The target is a putative SAM-dependent methyltransferase from Gammaproteobacteria.

Target sequence: MQRNQPPENDELWRAFYQKTLNRKPSPWTKRAIDLNRSGHKIAVDCGCGTGADIHYLSNSGYQVHGFDIQSEAIRICHERFGENALVEVENNSFEEYDYPSCGVMIAMSSLYFADPNQFESTWQRISDSLVSGGVFAGGFLGPEDSWVSEPGRDVTPLRREQVELLFEGYEIIEFHERNEPGKTKIGNLKHWHTFFVLAVKR

Starting nanobody, numbered sequentially along the chain: QVQLVESGGGLVQAGGSLRLSCVVSGSISSRYVMGWYRQAPGKQRELVAAINSRGNTNYVDSVKGRFTISKDNAKKTVYLQMNSLKPEDTADYFCNLVLLGRGGYEVWGQGTQVTVSS

Modelled complex:
Amino acid sequence: MQRNQPPENDELWRAFYQKTLNRKPSPWTKRAIDLNRSGHKIAVDCGCGTGADIHYLSNSGYQVHGFDIQSEAIRICHERFGENALVEVENNSFEEYDYPSCGVMIAMSSLYFADPNQFESTWQRISDSLVSGGVFAGGFLGPEDSWVSEPGRDVTPLRREQVELLFEGYEIIEFHERNEPGKTKIGNLKHWHTFFVLAVKR
Amino acid sequence: QVQLVESGGGLVQAGGSLRLSCVVSGSISSRYVMGWYRQAPGKQRELVAAINSRGNTNYVDSVKGRFTISKDNAKKTVYLQMNSLKPEDTADYFCNLVLLGRGGYEVWGQGTQVTVSS
């Protein structure tokens, strides 16, 4: 290891991407495509990271649109999928991405970091892009999560009833609340408060 | 609106070849993905091969090395060359077009039957 590299950003970044490079797709992604009643084989992966779910979705015959704010994640996706006709990825934010009409919308652990001042409009654009009979699978941050009180950390916490209101036009298949201590993907301990939703749009 | 018309299906003996054609009628944008999907009786429709406007491709593992997707931009046609056909390849074959960008949409053809006899 080079002694003069910035230790925090470079090492955390490298550790994160090495751990996620061979990450298996979320089991909820399989559930989402099994539940897709729309017949619309287009999927969006919000905050796609290094593309584990993109890989699964494209191998399932979906046209997959992914975005992530992290340019290194997108560079890795371009290396992985640059010759795959079914995959389009770009560096973009939740607030500025041009969401295509889709049958599957994936946002597993990403909407925690959406801009709280624009969250209602961002959700509206996400939900509007999902066709009738399409499936949303994703997570939301709760107000007791330790990231909410961390200085300088920008997150969008939602109370349970606020999350429920987002899905008034949906049939909720699963709704799970996590409120417990646990580890981050790179091994740090924190208190987790999250909601996971699997829902079919009416 | 854009329409897709498939042709080239039929009955063929195992080990034989067929070439499917998909003609696009109407105006298409410069960014798109076209593909061939197939559906056997009692099964879900599955991807066979795809090609985008840049010429990149994708194939399901079971057809790699046997099938080739290609396009002719002047004729607005996408082809599926199917070699070394097996009875397992028997299905209805459907052409699909996804137009990318603002105002984009998805179009399916009506299908063409391929039957591979032993």

Every structure and effect described here comes from computational prediction, and none has been measured.

Would proline in place of Thr57, in CDR2, make the starting binder better?

Result: Probably not; it looks far worse. Thr57 only grazes the target's Glu83, Asn84 and Ala85, yet with proline the binder cannot be placed reliably. Proline restricts the backbone and removes its amide hydrogen, which may distort the loop.

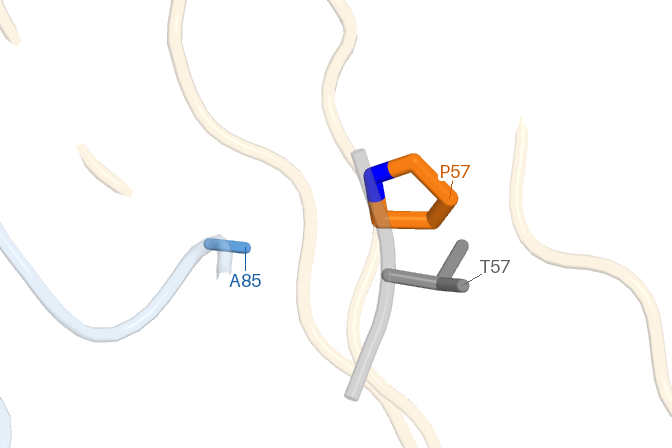
Proline in place of Thr57 near target Ala85, with the old side chain gray, the new one orange and the target blue. Each close-up shows one of several predicted models, with close polar atoms joined by dashes; some don't hold up in repeat predictions, and the text doesn't count them.

Do threonine in place of Asn52, leucine in place of Arg102 and tyrosine in place of Glu106 make this binder stickier?

Result: No, it is predicted to be far less sticky. In the parent, Asn52 of CDR2 rests against target Ala85, while in CDR3 Arg102 brushes target Asp98 and Glu106 hydrogen-bonds to target His40. The variant has no trustworthy pose, and no single mutation can be blamed.

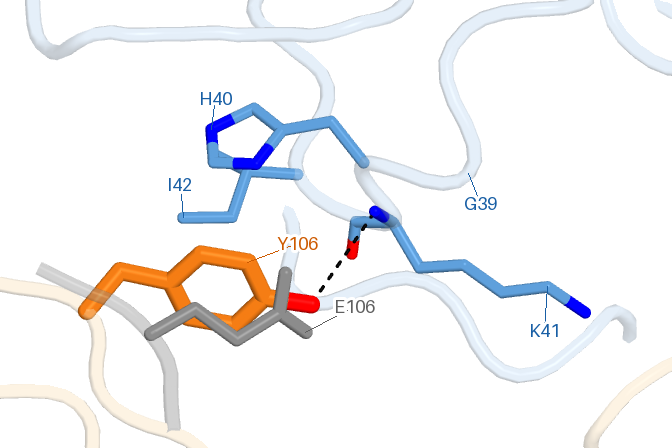
Tyrosine in place of Glu106, with target Gly39, His40, Lys41 and Ile42.

With serine in place of Asn58, in CDR2, which way does binding move?

Result: Upward; predicted binding improves. Serine keeps asparagine's hydrogen bond to target Asn84 and its packing against target Leu86, and adds a hydrogen bond to the backbone of target Ala85. The shorter side chain seems to bring its polar group into better register with this loop. This design becomes the parent.

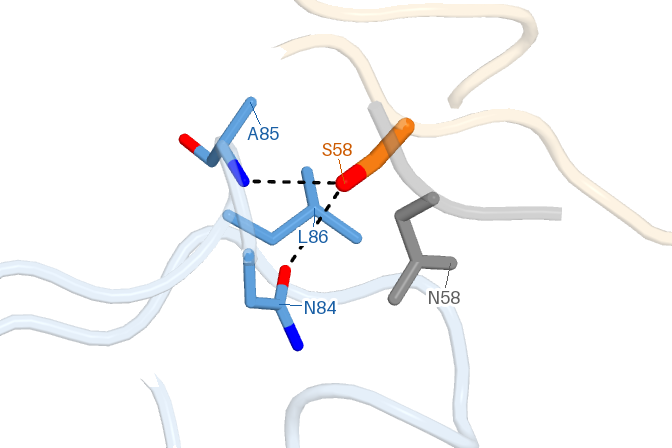
Serine in place of Asn58, with target Asn84, Ala85 and Leu86.

Does serine in place of the binder's Thr57 leave the target held more firmly than the parent does?

Result: Yes, more firmly, by prediction. Both residues only skim the target's Glu83 and Ala85, so the contacts do not explain the gain. Losing threonine's methyl branch may let CDR2 settle more easily. Ser57 joins Ser58 in the parent.

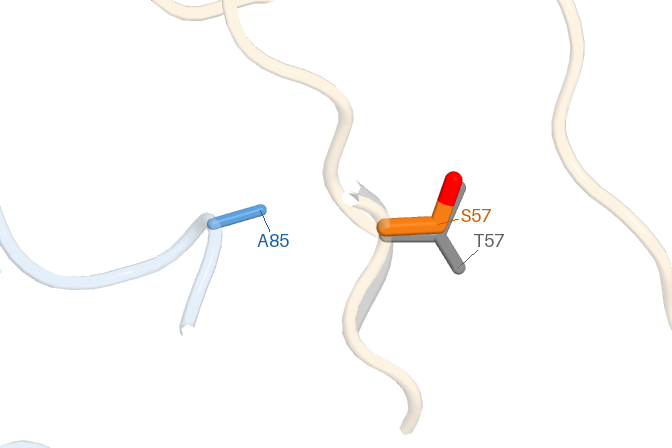
Serine in place of Thr57, beside target Ala85.

Should serine in place of Asn56, also in CDR2, go into affinity maturation?

Result: No; it is expected to undermine binding severely. Serine lies against the target's Glu83 and Ala85 just as asparagine does, leaving the loss unexplained. Perhaps the longer amide helps shape the binder's turn.

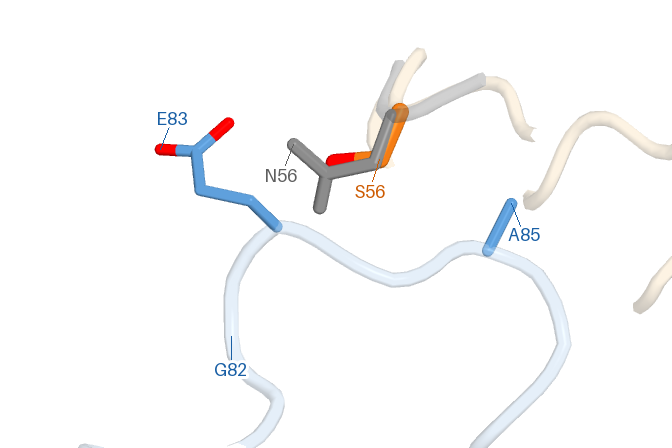
Serine in place of Asn56, with target Gly82, Glu83 and Ala85.

Would tyrosine in place of Leu100, in CDR3, make the binder better?

Result: Probably not; it looks much worse. Leucine leans on target Glu88, and the larger ring reaches target His65 as well. Elsewhere, binder Asn56 gains a hydrogen bond to the backbone of target Gly82, and binder Arg102 settles against target Asp98. These added contacts do not account for the drop.

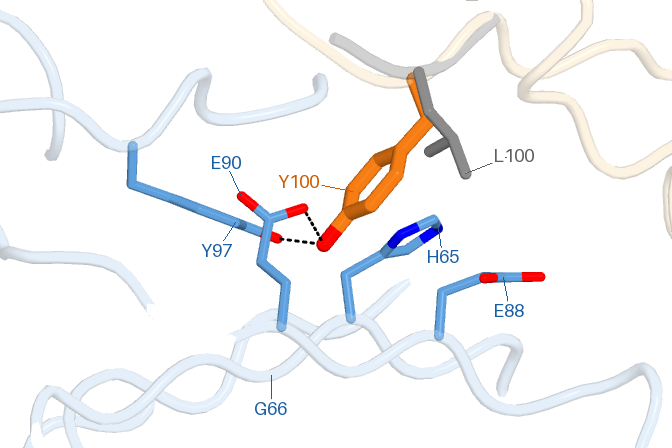
Tyrosine in place of Leu100, with target residues including His65, Glu88 and Glu90.

Does threonine in place of Val98, in CDR3, make the binder stickier?

Result: No, less sticky in the prediction. Valine lightly touches the target's Ile42, Gln63, His65 and Pro100. Threonine, similar in shape but polar, hydrogen-bonds to that Gln63, as binder Tyr37 now does too. The new bonds may not repay the cost of stripping water from a hydroxyl in a partly nonpolar patch.

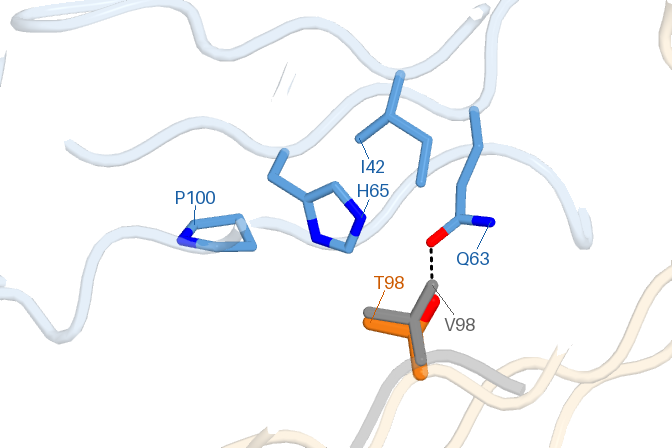
Threonine in place of Val98, with target Ile42, Gln63, His65 and Pro100.

In which direction does binding go with leucine in place of the binder's Asn52?

Result: Downward; computed binding deteriorates sharply. Asparagine sits against target Ala85, whereas the leucine design finds no dependable position. The two are similar in size, which suggests that the amide's polarity or flat shape matters.

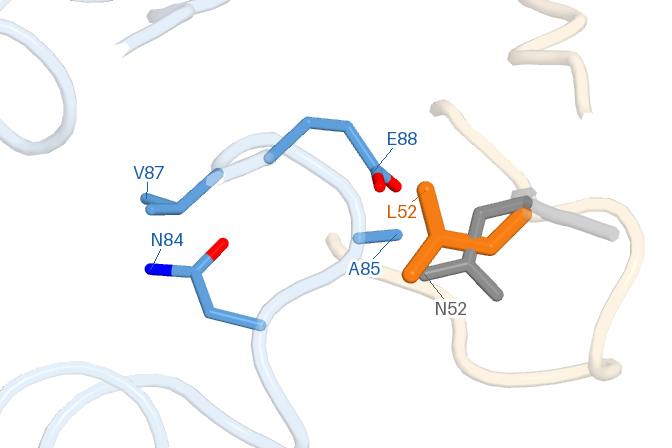
Leucine in place of Asn52, laid onto the parent's pose, with target Asn84, Ala85, Val87 and Glu88.

Is the target bound more firmly when CDR2 has threonine in place of Arg54, glycine in place of Asn56 and asparagine in place of Ser57?

Result: No, the modelled hold is far weaker. The parent's Arg54 forms a salt bridge with target Glu88, while its Asn56 and, more lightly, Ser57 meet target Glu83 and Ala85. No convincing complex emerges for the variant. Lost charge and a floppier loop are plausible causes that cannot be separated here.

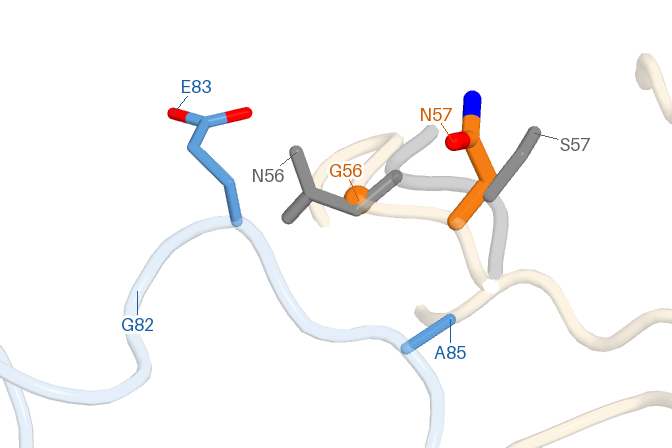
Asparagine in place of Ser57 and glycine in place of Asn56, with target Gly82, Glu83 and Ala85.

Should a binder with threonine in place of Ser57, alanine in place of Ser58 and leucine in place of Val98 go forward?

Result: No; predicted binding suffers. Thr57 turns a light touch into a backbone-to-backbone hydrogen bond with target Ala85, and Leu98 presses more closely on target His65 and Pro100. Ala58 still meets target Ala85 and Leu86 but, lacking a hydroxyl, loses the hydrogen bonds to target Asn84 and Ala85. That loss may outweigh the gains, though it is not tested alone.

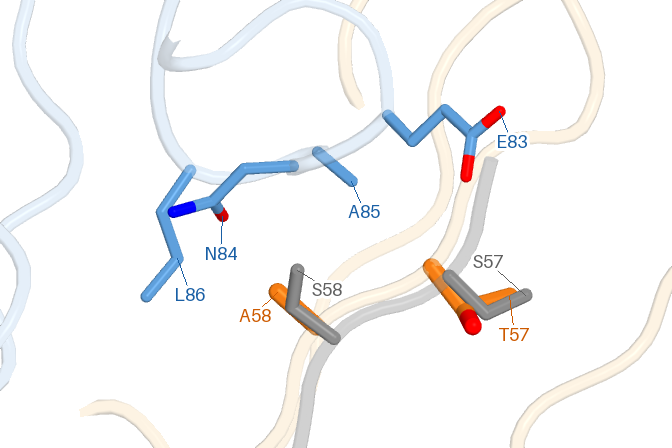
Alanine in place of Ser58 and threonine in place of Ser57, with target Glu83 through Leu86.

Would lysine in place of Arg54, threonine in place of Ser57 and isoleucine in place of Gly104 improve the binder?

Result: Probably not; it looks far worse. Lys54 keeps the positive charge but loses the salt bridge to target Glu88 and finds no lasting partner. Thr57 brushes the same residues as serine, and Ile104 just reaches target Ser101, where glycine had no stable contact.

Binder Leu47, Ala50 and Asn56 gain contacts, but binder Arg31 loses its salt bridge to target Glu90, and binder Arg102 its backbone hydrogen bond to target Asp98. Arginine's broad, forked tip may be needed at position 54, although the other mutations could contribute.

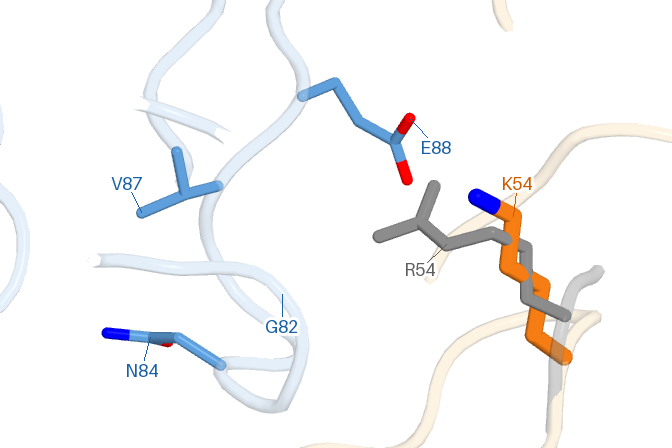
Lysine in place of Arg54, with target Gly82, Asn84, Val87 and Glu88.

Does serine in place of Asn52 make the binder stickier?

Result: No, it is computed to be much less sticky. Asparagine's packing against target Ala85 gives way to an uncertain pose. Since small, polar serine and nonpolar leucine both fare badly, the position probably needs asparagine's particular combination of reach and hydrogen bonding.

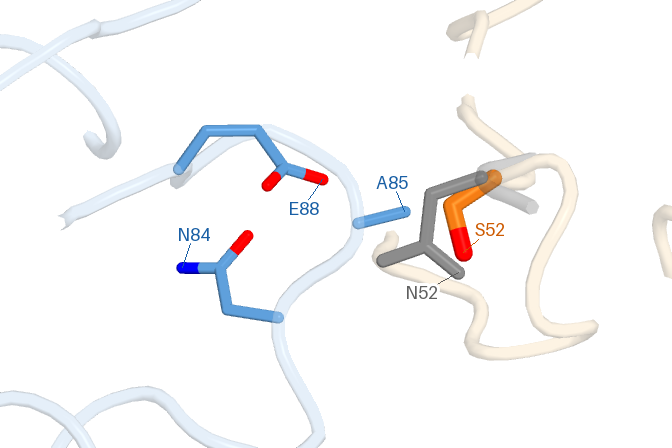
Serine in place of Asn52, with target Asn84, Ala85 and Glu88.

Which way does binding shift with tyrosine in place of Gly101, in CDR3?

Result: Downward, and steeply, in the prediction. Either residue only grazes target Asp98, and binder Leu47 gains packing against target Gly61, so the contacts offer no cause. Glycine may permit a backbone bend that tyrosine resists.

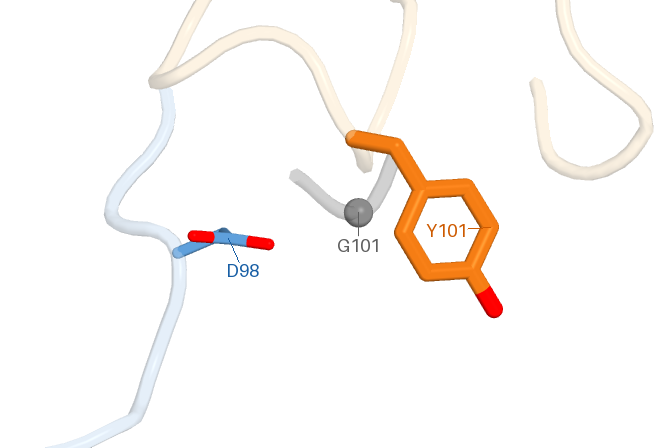
Tyrosine in place of Gly101, beside target Asp98.

Is the target held more firmly when CDR3 has isoleucine in place of Val98, tyrosine in place of Leu100 and valine in place of Gly104?

Result: Yes, a firmer hold is predicted. Ile98, like valine, lightly touches target Ile42, Gln63 and His65. Tyr100 keeps leucine's contact with target Glu88 and adds both packing and a hydrogen bond to target His65. Val104 lies against target Asp98 and Pro100, where glycine made no lasting contact. Binder Arg45 and Asn56 gain hydrogen bonds to target Lys41 and Gly82, respectively, while binder Arg102 loses its bond to target Asp98.

Tyr100 alone was far worse and lacked the bond to the histidine, so its companions may help seat the ring. No one mutation earns the credit, and all three enter the parent.

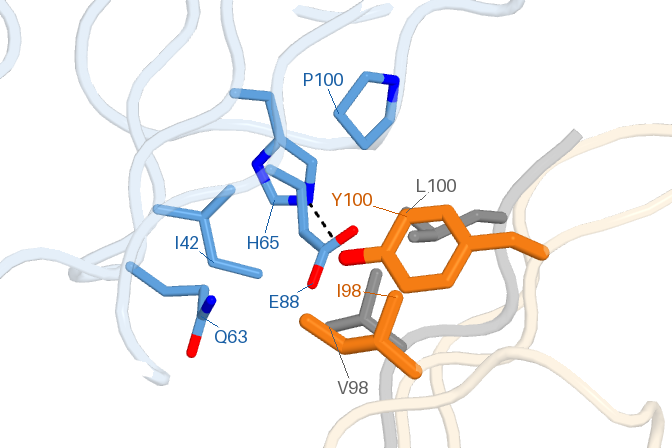
Tyrosine in place of Leu100 and isoleucine in place of Val98, with target Ile42, Gln63, His65, Glu88 and Pro100.

Should glutamate in place of Tyr105, in CDR3, go into affinity maturation?

Result: Optional; predicted binding is about the same. Neither side chain stays in touch with the target, which probably explains why such different chemistry is tolerated. The parent keeps tyrosine.

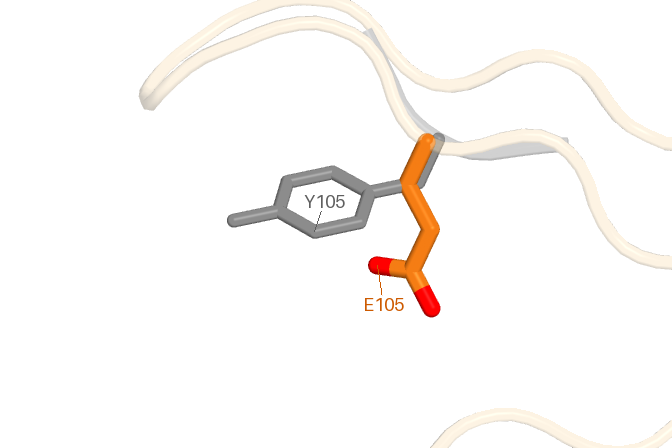
Glutamate in place of Tyr105, with no target residue close enough to draw.

Would valine in place of Ala50, in CDR2, make the binder better?

Result: Probably not; it looks worse. Alanine skims target Gln63, Ala85 and Leu86, and valine packs more fully against the latter two. However, binder Asn52 loses its packing against target Ala85, and binder Arg45 its backbone hydrogen bond to target Lys41. The added bulk may nudge the binder out of position.

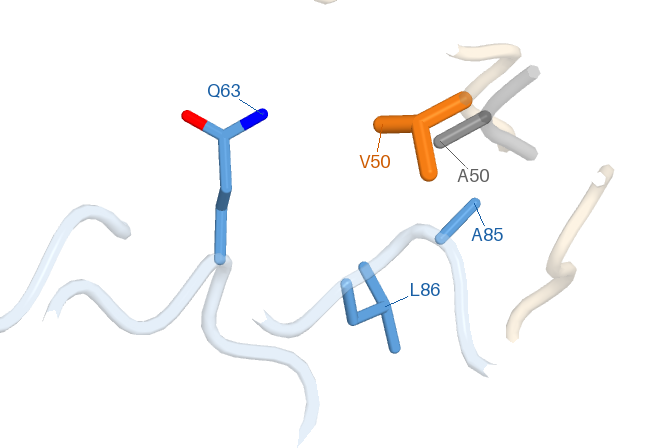
Valine in place of Ala50, with target Gln63, Ala85 and Leu86.

Does aspartate in place of Ser58 make the binder stickier?

Result: No, it is expected to be far less sticky. Serine hydrogen-bonds to target Asn84 and the backbone of target Ala85 while nestling against target Leu86. With aspartate, no reliable pose remains. A carboxylate cannot donate hydrogen bonds as serine and asparagine can, and nearby target Glu83 may repel it.

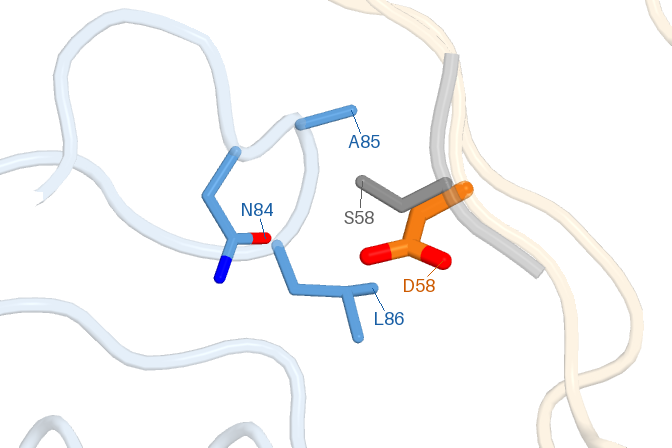
Aspartate in place of Ser58, with target Asn84, Ala85 and Leu86.

The best design therefore carries Ser57, Ser58, Ile98, Tyr100 and Val104. It is predicted to bind far better than the starting nanobody, with a confidently modelled interface.

Final sequence: QVQLVESGGGLVQAGGSLRLSCVVSGSISSRYVMGWYRQAPGKQRELVAAINSRGNSSYVDSVKGRFTISKDNAKKTVYLQMNSLKPEDTADYFCNLILYGRGVYEVWGQGTQVTVSS

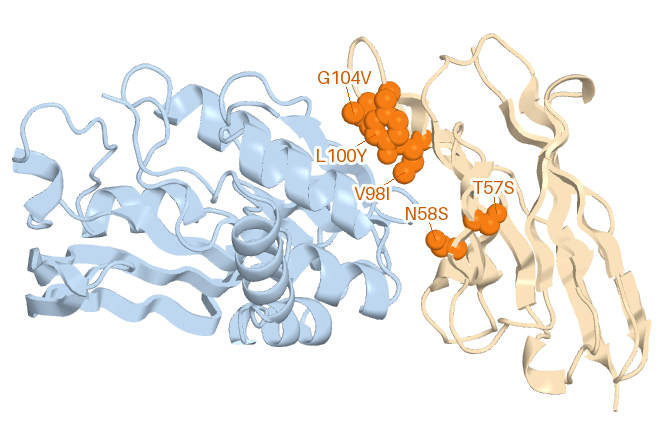
The whole final complex, with the target pale blue, the binder pale orange and the side chains that differ from the start as orange spheres.

What, then, does this target want from a binder? Along its loop from Gly82 to Leu86, the predictions favor a compact, mostly polar CDR2: small Ala50, asparagines at 52 and 56, serine at 57, and a serine at 58 whose hydroxyl bonds to the loop. The target's acidic Glu88 and Glu90 are met by arginines at binder positions 31 and 54.

In CDR3, the predictions favor nonpolar Ile98, aromatic Tyr100 and nonpolar Val104 as a set, facing the target's His65, Asp98 and Pro100, with glycine kept at binder position 101. Binder Glu106, Gln44 and Arg45 add hydrogen bonds to target His40 and Lys41, and binder Leu47 covers target Gly61 and Leu86.

The binder changes to avoid are proline at 57, negative charge at 58, extra bulk at 50 or 101, a hydroxyl at 98, tyrosine at 100 on its own, and replacement of Asn52, Asn56 or, less certainly, Arg54. Several designs gain contacts and still fare worse, so each new contact must be judged by how the whole interface responds.